# Editing a nanobody against Apiospora chloroperoxidase

The target is a chloroperoxidase from Apiospora.

Target sequence: MQYGIQDYIAFDTGLHAYLPHDGKNIDVTITKKALADALNIDEELGQFLFDNAITTNPVPNATAYSLKDLSNHNVLEHDASFSRQDAYFGPQDIFNRTIFAETQSYWHGPIINVTMAAAARQARIRTSNATNPQFSLSDLGSGFSLGEAAAYLIILGDRGSHTARRNVVEYLFENEKLPTELGWQRPQPVVTFDELRDVLDRIYNETDPDIRKLARRGMHG

Starting nanobody, numbered sequentially rather than by an antibody scheme: QVQLVESGGGLVQTGDSLRLSCAASGRLVRYYDLGWFRQAPGKERELVAAIRAGDGKTYYADFAKGRFTISRDNAKNMLYLRMSSLKPEDTAVYYCAAFGLPRIGYTPEEADYWGQGTQVTVSS

Co-folded model of the target and the binder:
């Protein structure tokens, strides 16, 4: 019960069944195994995700993080979430129906593609920038925002087309659980850093130039 | 935070070769794309070459193709630019740059971090 409120990033919360019950002392071995077992994520991408997660632990030379650490604002947690409000407005670590409704409004029809993912993401950035006087999105936060969009297309979708069934993606965000009940299966072949990078680059290419500039201004936007 | 320090610039003659180095340090630096830019007096900073994190795919400006080689050593966190067949037109300050995800192109506006630059002067 204590950790239900502390499951912060929709992608990471889909993994909570593969992580320690107390959400603590998550090291590189635990992280890589959870990502590989749940999502078929390769060694390099697993190492990349761990290297980012460990930065949320403020202890110098830390080798493990907690799920609570992942909620530290503007480390991995960032403004303009697809499903959660900016920290300025209040709790940013719980699903927010109003925020997610904006994201969903750009997912036209039963299939989400790269164009729709880009549109939803940049709309959230525009809205956050216009309404949040402390809006900021660092280079790392921007990269993770794009990576989260690429991830739901790759992990929940078709590897050849990089499209995903809308209801499967909605299930993940709304329930914070892997959508096995809807027939989703662990991805094949393995999910690599290079594939994730290629898809997030495509999403960025379809992002308006003014949003690209805004999203890369750093933490104090 | 990424820190970039260039070295290896200097005065050379037309036709010479020169290798520039950039020491890249900081948390997560191995996941950044790295690149070389140059700026001649009175001109805008322009891409010379870039190298992608992960698969190491390389990109070259037209003037650099066939003459310059970019390479990266992740174990040492070093970026290199080997320049051959140097011309007076290559005279510029050369900058190392780092790009966080994502990338489409490598423009000065897209770079997140810069080095201080190293002068290359090619005499006639």
């Amino acid at each position: 019960m204590q950790y239900g409120i502390q499951d912060y990033i929709a992608f990471d919360t889909g993994l909570h069944a593969y992580l320690p019950h107390d959400g603590k002392n998550i090291d590189v071995t635990i992280t890589k195994k959870a990502l590989a077992d749940a999502l078929n994520i390769d060694e390099e991408l697993g190492q990349f995700l761990f290297d980012n997660a460990i930065t949320t632990n403020p202890v110098p030379n830390a080798t493990a993080y907690s799920l609570k650490d992942l909620s530290n604002h503007n480390v991995l947690e960032h403004d303009a979430s697809f499903s959660r409000q900016d920290a300025y407005f209040g709790p940013q670590d719980i699903f927010n129906r109003t925020i997610f409704a904006e994201t969903q409004s750009y997912w036209h029809g039963p299939i989400i593609n790269v164009t729709m993912a880009a549109a939803a993401r940049q709309a959230r950035i525009r809205t956050s920038n216009a309404t949040n006087p402390q809006f900021s999105l660092s280079d790392l936060g921007s990269g993770f925002s794009l990576g989260e969009a690429a991830a739901y297309l790759i992990i929940l979708g078709d590897r050849g087309s990089h499209t995903a069934r809308r209801n499967v993606v909605e299930y993940l965000f709304e329930n914070e659980k892997l959508p096995t009940e809807l027939g989703w299966q662990r991805p094949q072949p393995v999910v690599t850093f290079d594939e994730l990078r290629d898809v997030l680059d495509r999403i960025y290419n379809e992002t308006d130039p003014d949003i690209r500039k805004l999203a890369r201004r750093g933490m104090h936007g | 935070q990424v820190q970039l320090v260039e070295s290896g610039g200097g005065l050379v003659q037309t036709g010479d070769s020169l290798r520039l180095s950039c020491a890249a340090s900081g948390r997560l630096v191995r996941y950044y794309d790295l690149g070389w830019f140059r700026q001649a007096p009175g001109k805008e900073r322009e891409l010379v070459a870039a190298i992608r994190a992960g698969d190491g795919k390389t990109y070259y400006a037209d003037f650099a193709k066939g003459r310059f080689t970019i390479s990266r050593d992740n174990a040492k966190n070093m970026l290199y630019l080997r320049m051959s067949s140097l011309k007076p037109e290559d005279t510029a300050v050369y900058y190392c740059a780092a790009f966080g995800l994502p990338r489409i192109g490598y423009t000065p506006e897209e770079a997140d971090y810069w080095g201080q630059g190293t002068q290359v002067t090619v005499s006639s």

All structures and binding effects here are computed predictions, not measurements.

## CDR3 and CDR1 near target Asp201, Arg216 and Asp51

The first trial is R103P in CDR3. In the starting design, our initial reference, binder Arg103 makes a backbone hydrogen bond to target Asp201 and sits near the like charge of target Arg216. The R103P variant is predicted to be a far worse binder than the reference. It cannot be placed reliably on the target, so there are no new contacts to read. Proline has no backbone NH and restricts loop shape, so it probably disrupts the bond to Asp201.

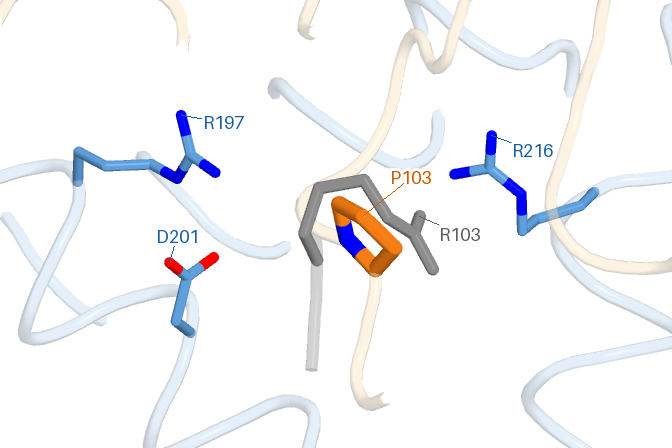
R103P laid onto the earlier design's pose, with the old side chain gray, the new one orange, and target Arg197, Asp201 and Arg216 blue. Throughout, dashed lines are the polar contacts of just the one model drawn; the text goes by what most predictions agree on, which may be fewer bonds.

The next trial pairs R30H in CDR1 with E110M in CDR3. Binder Arg30 only grazes target Gln47 and Asp51, while binder Glu110 has a backbone hydrogen bond to target Arg216. The pair is modelled as a strongly affinity-reducing change. The variant's position on the target is uncertain, so contacts cannot explain the loss or assign it to either edit.

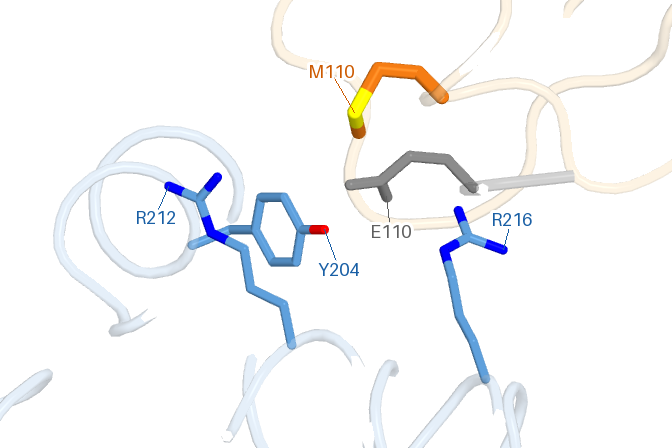
E110M with target Tyr204, Arg212 and Arg216.

R103Y and E110D change the binder residues that make backbone hydrogen bonds to target Asp201 and Arg216, respectively. Together they are predicted to weaken binding greatly, and no dependable arrangement of the complex emerges. Tyrosine removes a positive charge near Asp201, and aspartate keeps its charge but shortens the reach. Either could unsettle CDR3.

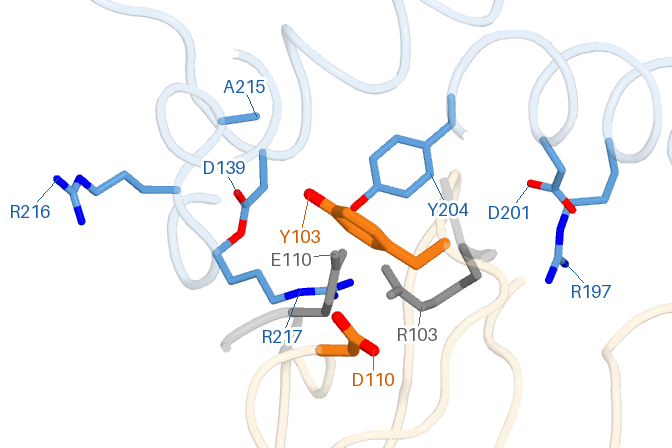
R103Y and E110D among target residues including Asp201, Tyr204 and Arg216.

L28P and L101I edit two binder leucines. Leu28 in CDR1 rests against target Asp51, Asn52 and Leu140, and Leu101 in CDR3 lies against target Phe193 and Arg197. The complex is expected to hold together much less tightly than the reference, and its geometry is again unresolved. Proline may distort CDR1, or isoleucine's branch near the backbone may fit poorly in CDR3. The starting design remains the reference.

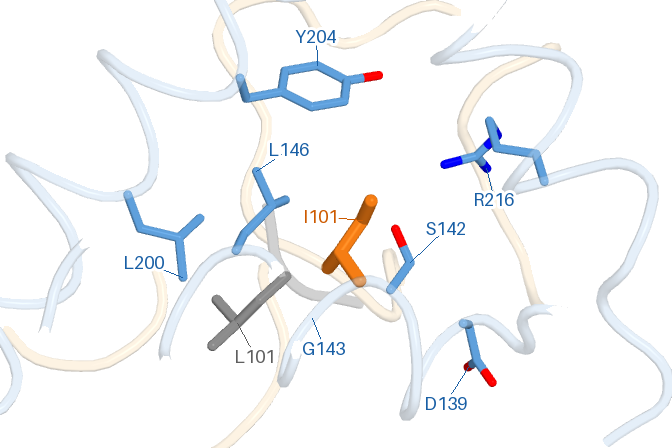
L101I with target residues including Gly143, Leu146, Leu200 and Tyr204.

## CDR2 and CDR1 at target Asp194 and Phe48

D55S edits CDR2, where binder Asp55 touches target Asp194 and makes a backbone hydrogen bond to it, bringing two negative charges together. Swapping in serine is predicted to leave the nanobody a stronger binder, and this variant becomes the reference.

Binder Ser55 only brushes Asp194, but binder Arg52 gains a salt bridge with that residue and a hydrogen bond to its backbone. The close approach of binder Arg103 to target Arg216 also disappears. Removing the acid likely relieves repulsion and frees Asp194 to pair with Arg52.

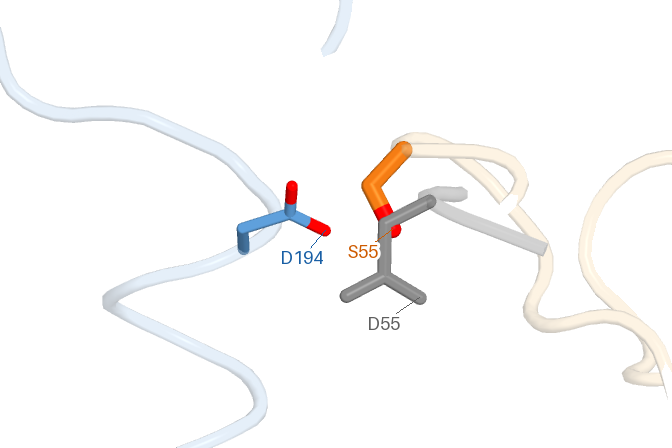
D55S beside target Asp194.

Y31E in CDR1 comes with I104V in CDR3. Binder Tyr31 contacts target Phe48, Asp51, Phe193 and Met219, and hydrogen bonds to Asp51 and the Phe48 backbone. Binder Ile104 lies against target Tyr204 and Asn205. The variant is computed to be a much worse binder than the reference.

The nanobody shifts, and its Ser55 picks up a backbone hydrogen bond to target Glu44. Val104 keeps both of isoleucine's partners, whereas Glu31 retains packing only with Phe48 and puts a negative charge beside Asp51. That makes losing the tyrosine the likelier cause, though the trial does not isolate it.

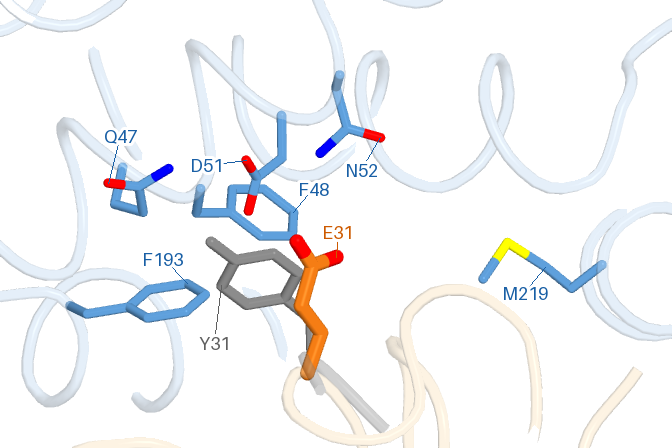
Y31E with target residues including Phe48, Asp51, Phe193 and Met219.

## CDR3 around target Gly143, Leu146 and Asp139

P102G and D112W both sit in CDR3. In the current reference, binder Pro102 contacts target Leu146, Tyr204 and Arg217, and binder Asp112 forms a salt bridge with Arg217. The pair is a strongly affinity-enhancing change in the prediction, and both edits carry forward.

The binder settles into a shifted position. Gly102 makes only light contact with target Leu146, Leu200, Asp201 and Tyr204, while Trp112 lies against target Asp139 and Leu140. Binder Leu101 now reaches target Gly143, and binder Glu109 gains a backbone hydrogen bond to target Arg216. Glycine may let the loop seat better while tryptophan adds a broad packing surface, but the credit belongs to the pair.

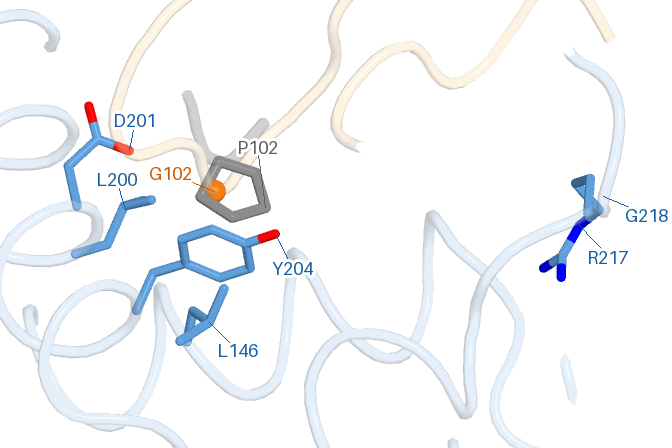
P102G with target residues including Leu146, Leu200, Asp201 and Tyr204.

The next trial combines R52M and L101V. Binder Arg52 forms salt bridges with target Asp194 and Asp198, close to the positive charge of target Arg197. Binder Leu101 touches target Gly143 and Leu200. These edits weaken predicted binding sharply.

Met52 just skims Arg197, while Val101 keeps both of leucine's partners. Binder Arg103 trades its backbone hydrogen bond to target Asp201 for a salt bridge, and binder Glu110 gains a hydrogen bond to target Tyr204. Losing the Arg52 salt bridges is a plausible cause, although the shorter valine may contribute.

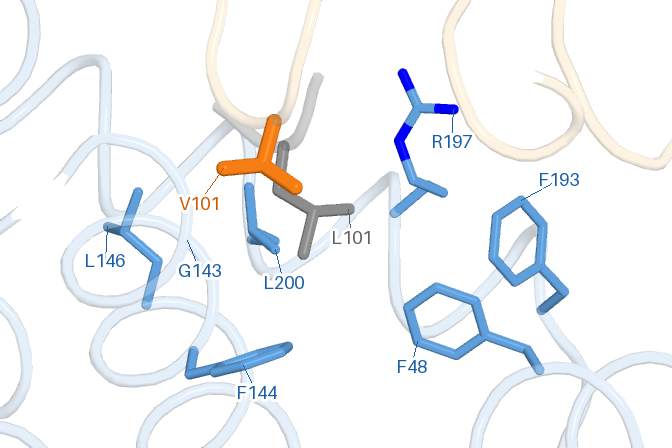
L101V with target residues including Gly143, Phe193 and Leu200.

G102I and E109Q replace binder Gly102, in light contact around target Leu146 and Tyr204, and binder Glu109, with its backbone hydrogen bond to target Arg216. The modelled complex binds far less tightly than the reference.

Ile102 presses against target Ser142, Gly143, Leu146 and Tyr204, and Gln109 has no lasting target contact. CDR2 gains contacts with target Asp194 and Arg197, but binder Arg103 again exchanges its backbone bond to target Asp201 for a salt bridge. Extra packing does not guarantee a better prediction: bulk at 102 may displace the neighbouring backbone, or the lost bond at 109 may matter.

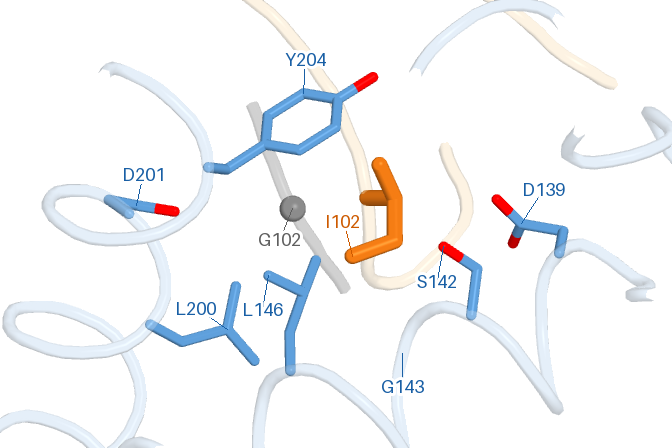
G102I with target residues including Ser142, Gly143, Leu146 and Tyr204.

## Contacts with target Asn52, Arg197 and Met219

L28N in CDR1 is paired with A53P in CDR2. Binder Leu28 sits against target Asp51 and Asn52, and binder Ala53 hardly reaches target Arg197. Swapping in both is expected to make the nanobody a stronger binder, and this becomes the reference.

Asn28 touches target Phe48 and hydrogen bonds to Asn52, while Pro53 rests on Arg197. Binder Tyr31 adds contacts with target Glu44 and Gln47, plus a backbone hydrogen bond to Arg197. The gain comes despite lost salt bridges from binder Asp33 to Arg197 and from binder Arg52 to target Asp194. An amide plausibly suits the polar surface at Asn52, and proline may steady CDR2, but their contributions are not separated.

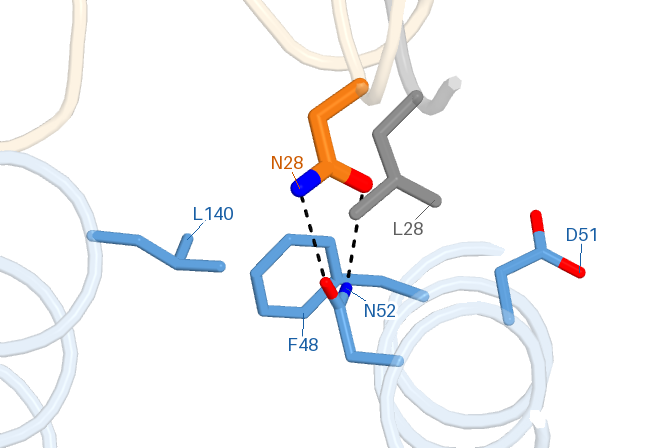
L28N with target Phe48, Asp51, Asn52 and Leu140.

W112K replaces binder Trp112, which now lies against target Asp139 and Arg216. The variant is predicted to be about as good a binder as the reference, which keeps its tryptophan. Lys112 touches target Asp139 and Met219 and forms a salt bridge with Asp139, while binder Leu101 loses contact with target Leu200. The charge pair seems to make up for the lost packing.

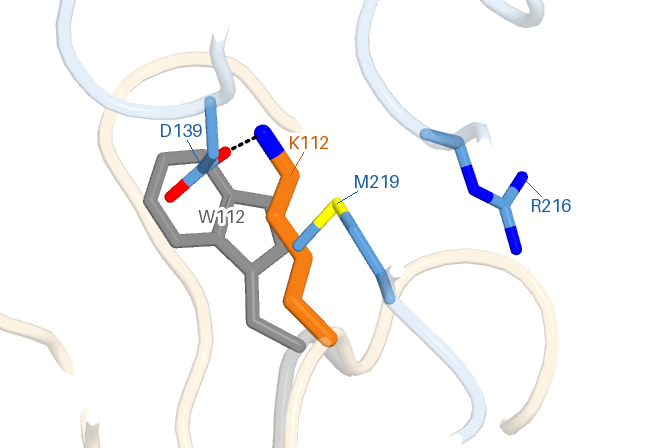
W112K with target Asp139, Arg216 and Met219.

P53L and Y113G change binder Pro53, resting on target Arg197, and binder Tyr113 in CDR3, resting on target Met219. Together they are computed to be an affinity-reducing change.

Leu53 finds no consistent partner, Gly113 scarcely meets Met219, and binder Glu110 loses a hydrogen bond to target Tyr204. The salt bridges from binder Asp33 to Arg197 and binder Arg52 to target Asp194 return, but do not rescue the variant. The packing of one or both rings may be worth more than those charge pairs.

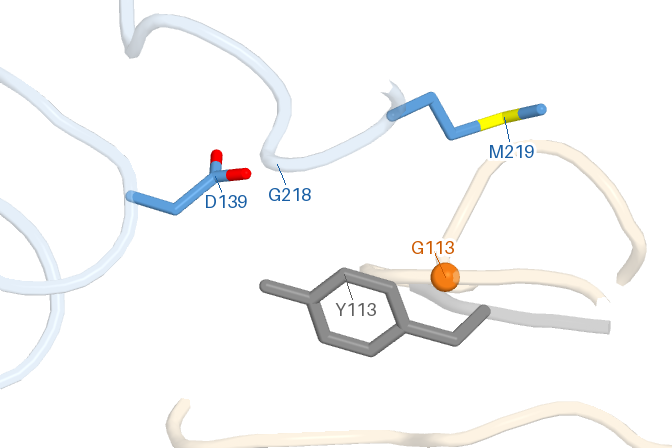
Y113G with target Asp139, Gly218 and Met219.

## Binder residues facing target Asp201 and Asp51

R103A comes with Y113A. Binder Arg103 now holds target Asp201 through both a backbone hydrogen bond and a salt bridge, and binder Tyr113 contacts target Met219. The two alanines are predicted to weaken binding by a large margin.

Ala103 keeps only a faint contact with Asp201, and Ala113 has no stable partner. Binder Ile104 moves against Asp201 and binder Asp33 pairs with target Arg197, but binder Tyr31 loses target Glu44 and binder Glu110 loses its bond to target Tyr204. Both truncations remove direct interactions, so either could drive the loss.

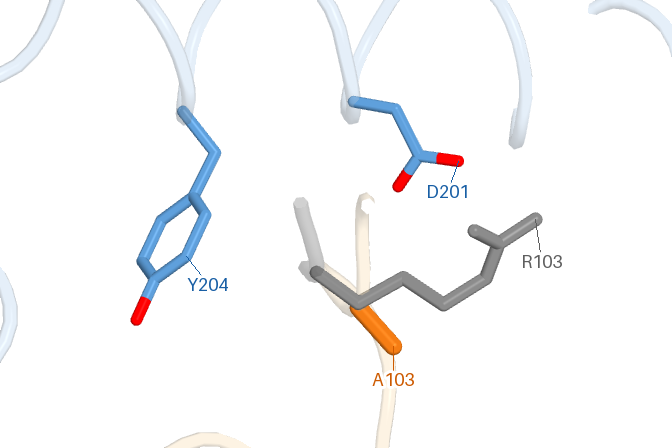
R103A with target Asp201 and Tyr204.

P53A and R103E restore the original alanine where binder Pro53 meets target Arg197, and reverse the charge where binder Arg103 meets target Asp201. The complex is predicted to bind less tightly than the reference.

The binder shifts, with Glu103 forming a salt bridge to target Arg216 and Ala53 only skimming target Phe193 and Arg197. Binder Asn28 and Tyr32 gain hydrogen bonds to the target's Asp51 backbone and Asp139, respectively, but binder Tyr31 loses target Glu44, Gln47 and Phe193. Glutamate may be steered away from Asp201 toward Arg216 at a cost to the overall fit, though losing the proline could also matter.

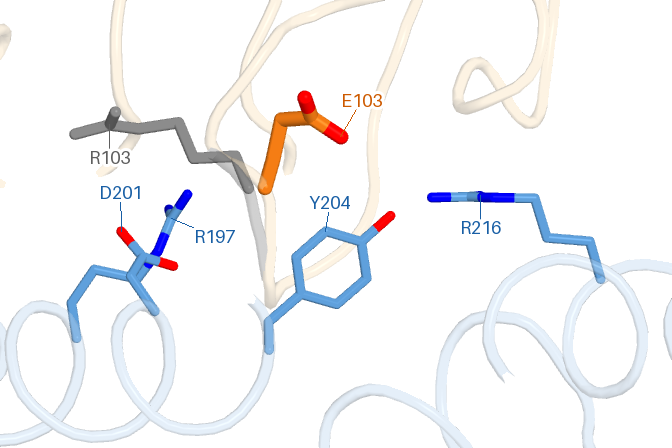
R103E with target Arg197, Asp201, Tyr204 and Arg216.

Y31D is a single edit. Binder Tyr31 contacts target Glu44, Gln47, Phe48, Asp51 and Phe193, hydrogen bonds to Asp51 and the Phe48 backbone, and makes a backbone hydrogen bond to target Arg197. Swapping in aspartate is expected to leave the nanobody a weaker binder.

Asp31 keeps Phe48, Phe193 and the bond to Arg197, but loses the other hydrogen bonds and places its charge near Asp51. As with glutamate earlier, an acid appears to be a poor substitute for a neutral ring that can both pack and donate a hydrogen bond.

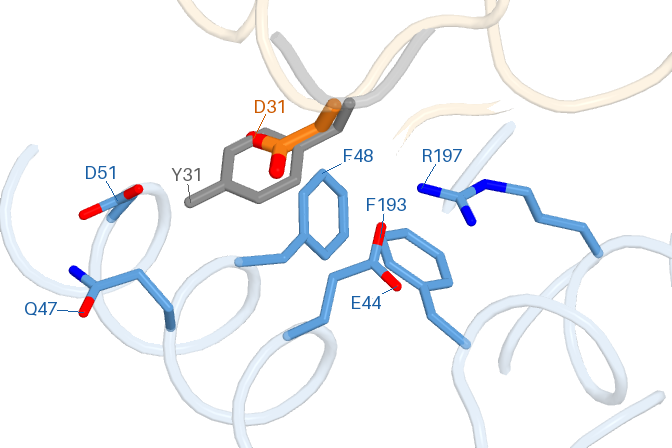
Y31D with target Glu44, Gln47, Phe48, Asp51, Phe193 and Arg197.

## The interface as a whole

The best design carries L28N, A53P, D55S, P102G and D112W. It is predicted to bind far better than the start, with a confidently modelled interface.

Final sequence: QVQLVESGGGLVQTGDSLRLSCAASGRNVRYYDLGWFRQAPGKERELVAAIRPGSGKTYYADFAKGRFTISRDNAKNMLYLRMSSLKPEDTAVYYCAAFGLGRIGYTPEEAWYWGQGTQVTVSS

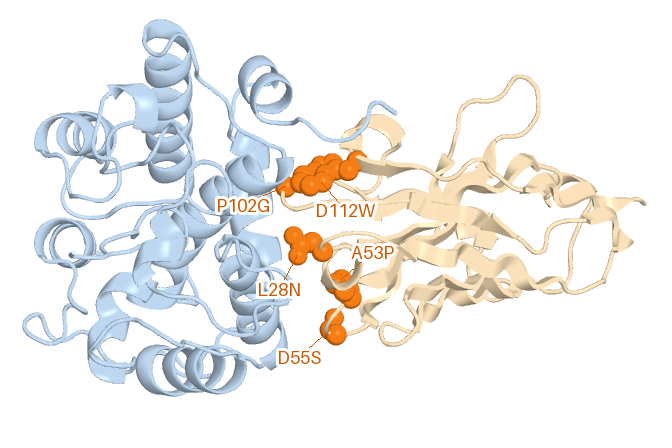
The whole final complex, with the target pale blue, the binder pale orange and side chains that differ from the start as orange spheres.

In CDR1, the predictions favor tyrosine at 31, spanning target Phe48, Asp51 and Phe193, with a neutral hydrogen-bonding residue at 28 facing target Asn52. In CDR2, they favor Arg52 for target Asp198, proline at 53 against target Arg197, and a small, uncharged polar residue at 55 beside target Asp194.

In CDR3, they favor Leu101 against target Gly143, Phe193 and Leu200, glycine at 102, and Arg103 engaging target Asp201 through both backbone and side chain. Binder Ile104 and Glu110 meet target Tyr204, and binder Tyr113 covers target Met219. Position 112 accepts either tryptophan or lysine against target Asp139. Many of these preferences come from paired edits, so the evidence is most direct at 31, 55, 103 and 112.

The predictions disfavor acids at binder positions 31 and 55, which face target aspartates, and proline at 103. With less certainty, they also argue against other replacements for Arg103, bulk at 102, removing the charge at 52 and trimming away the ring at 113.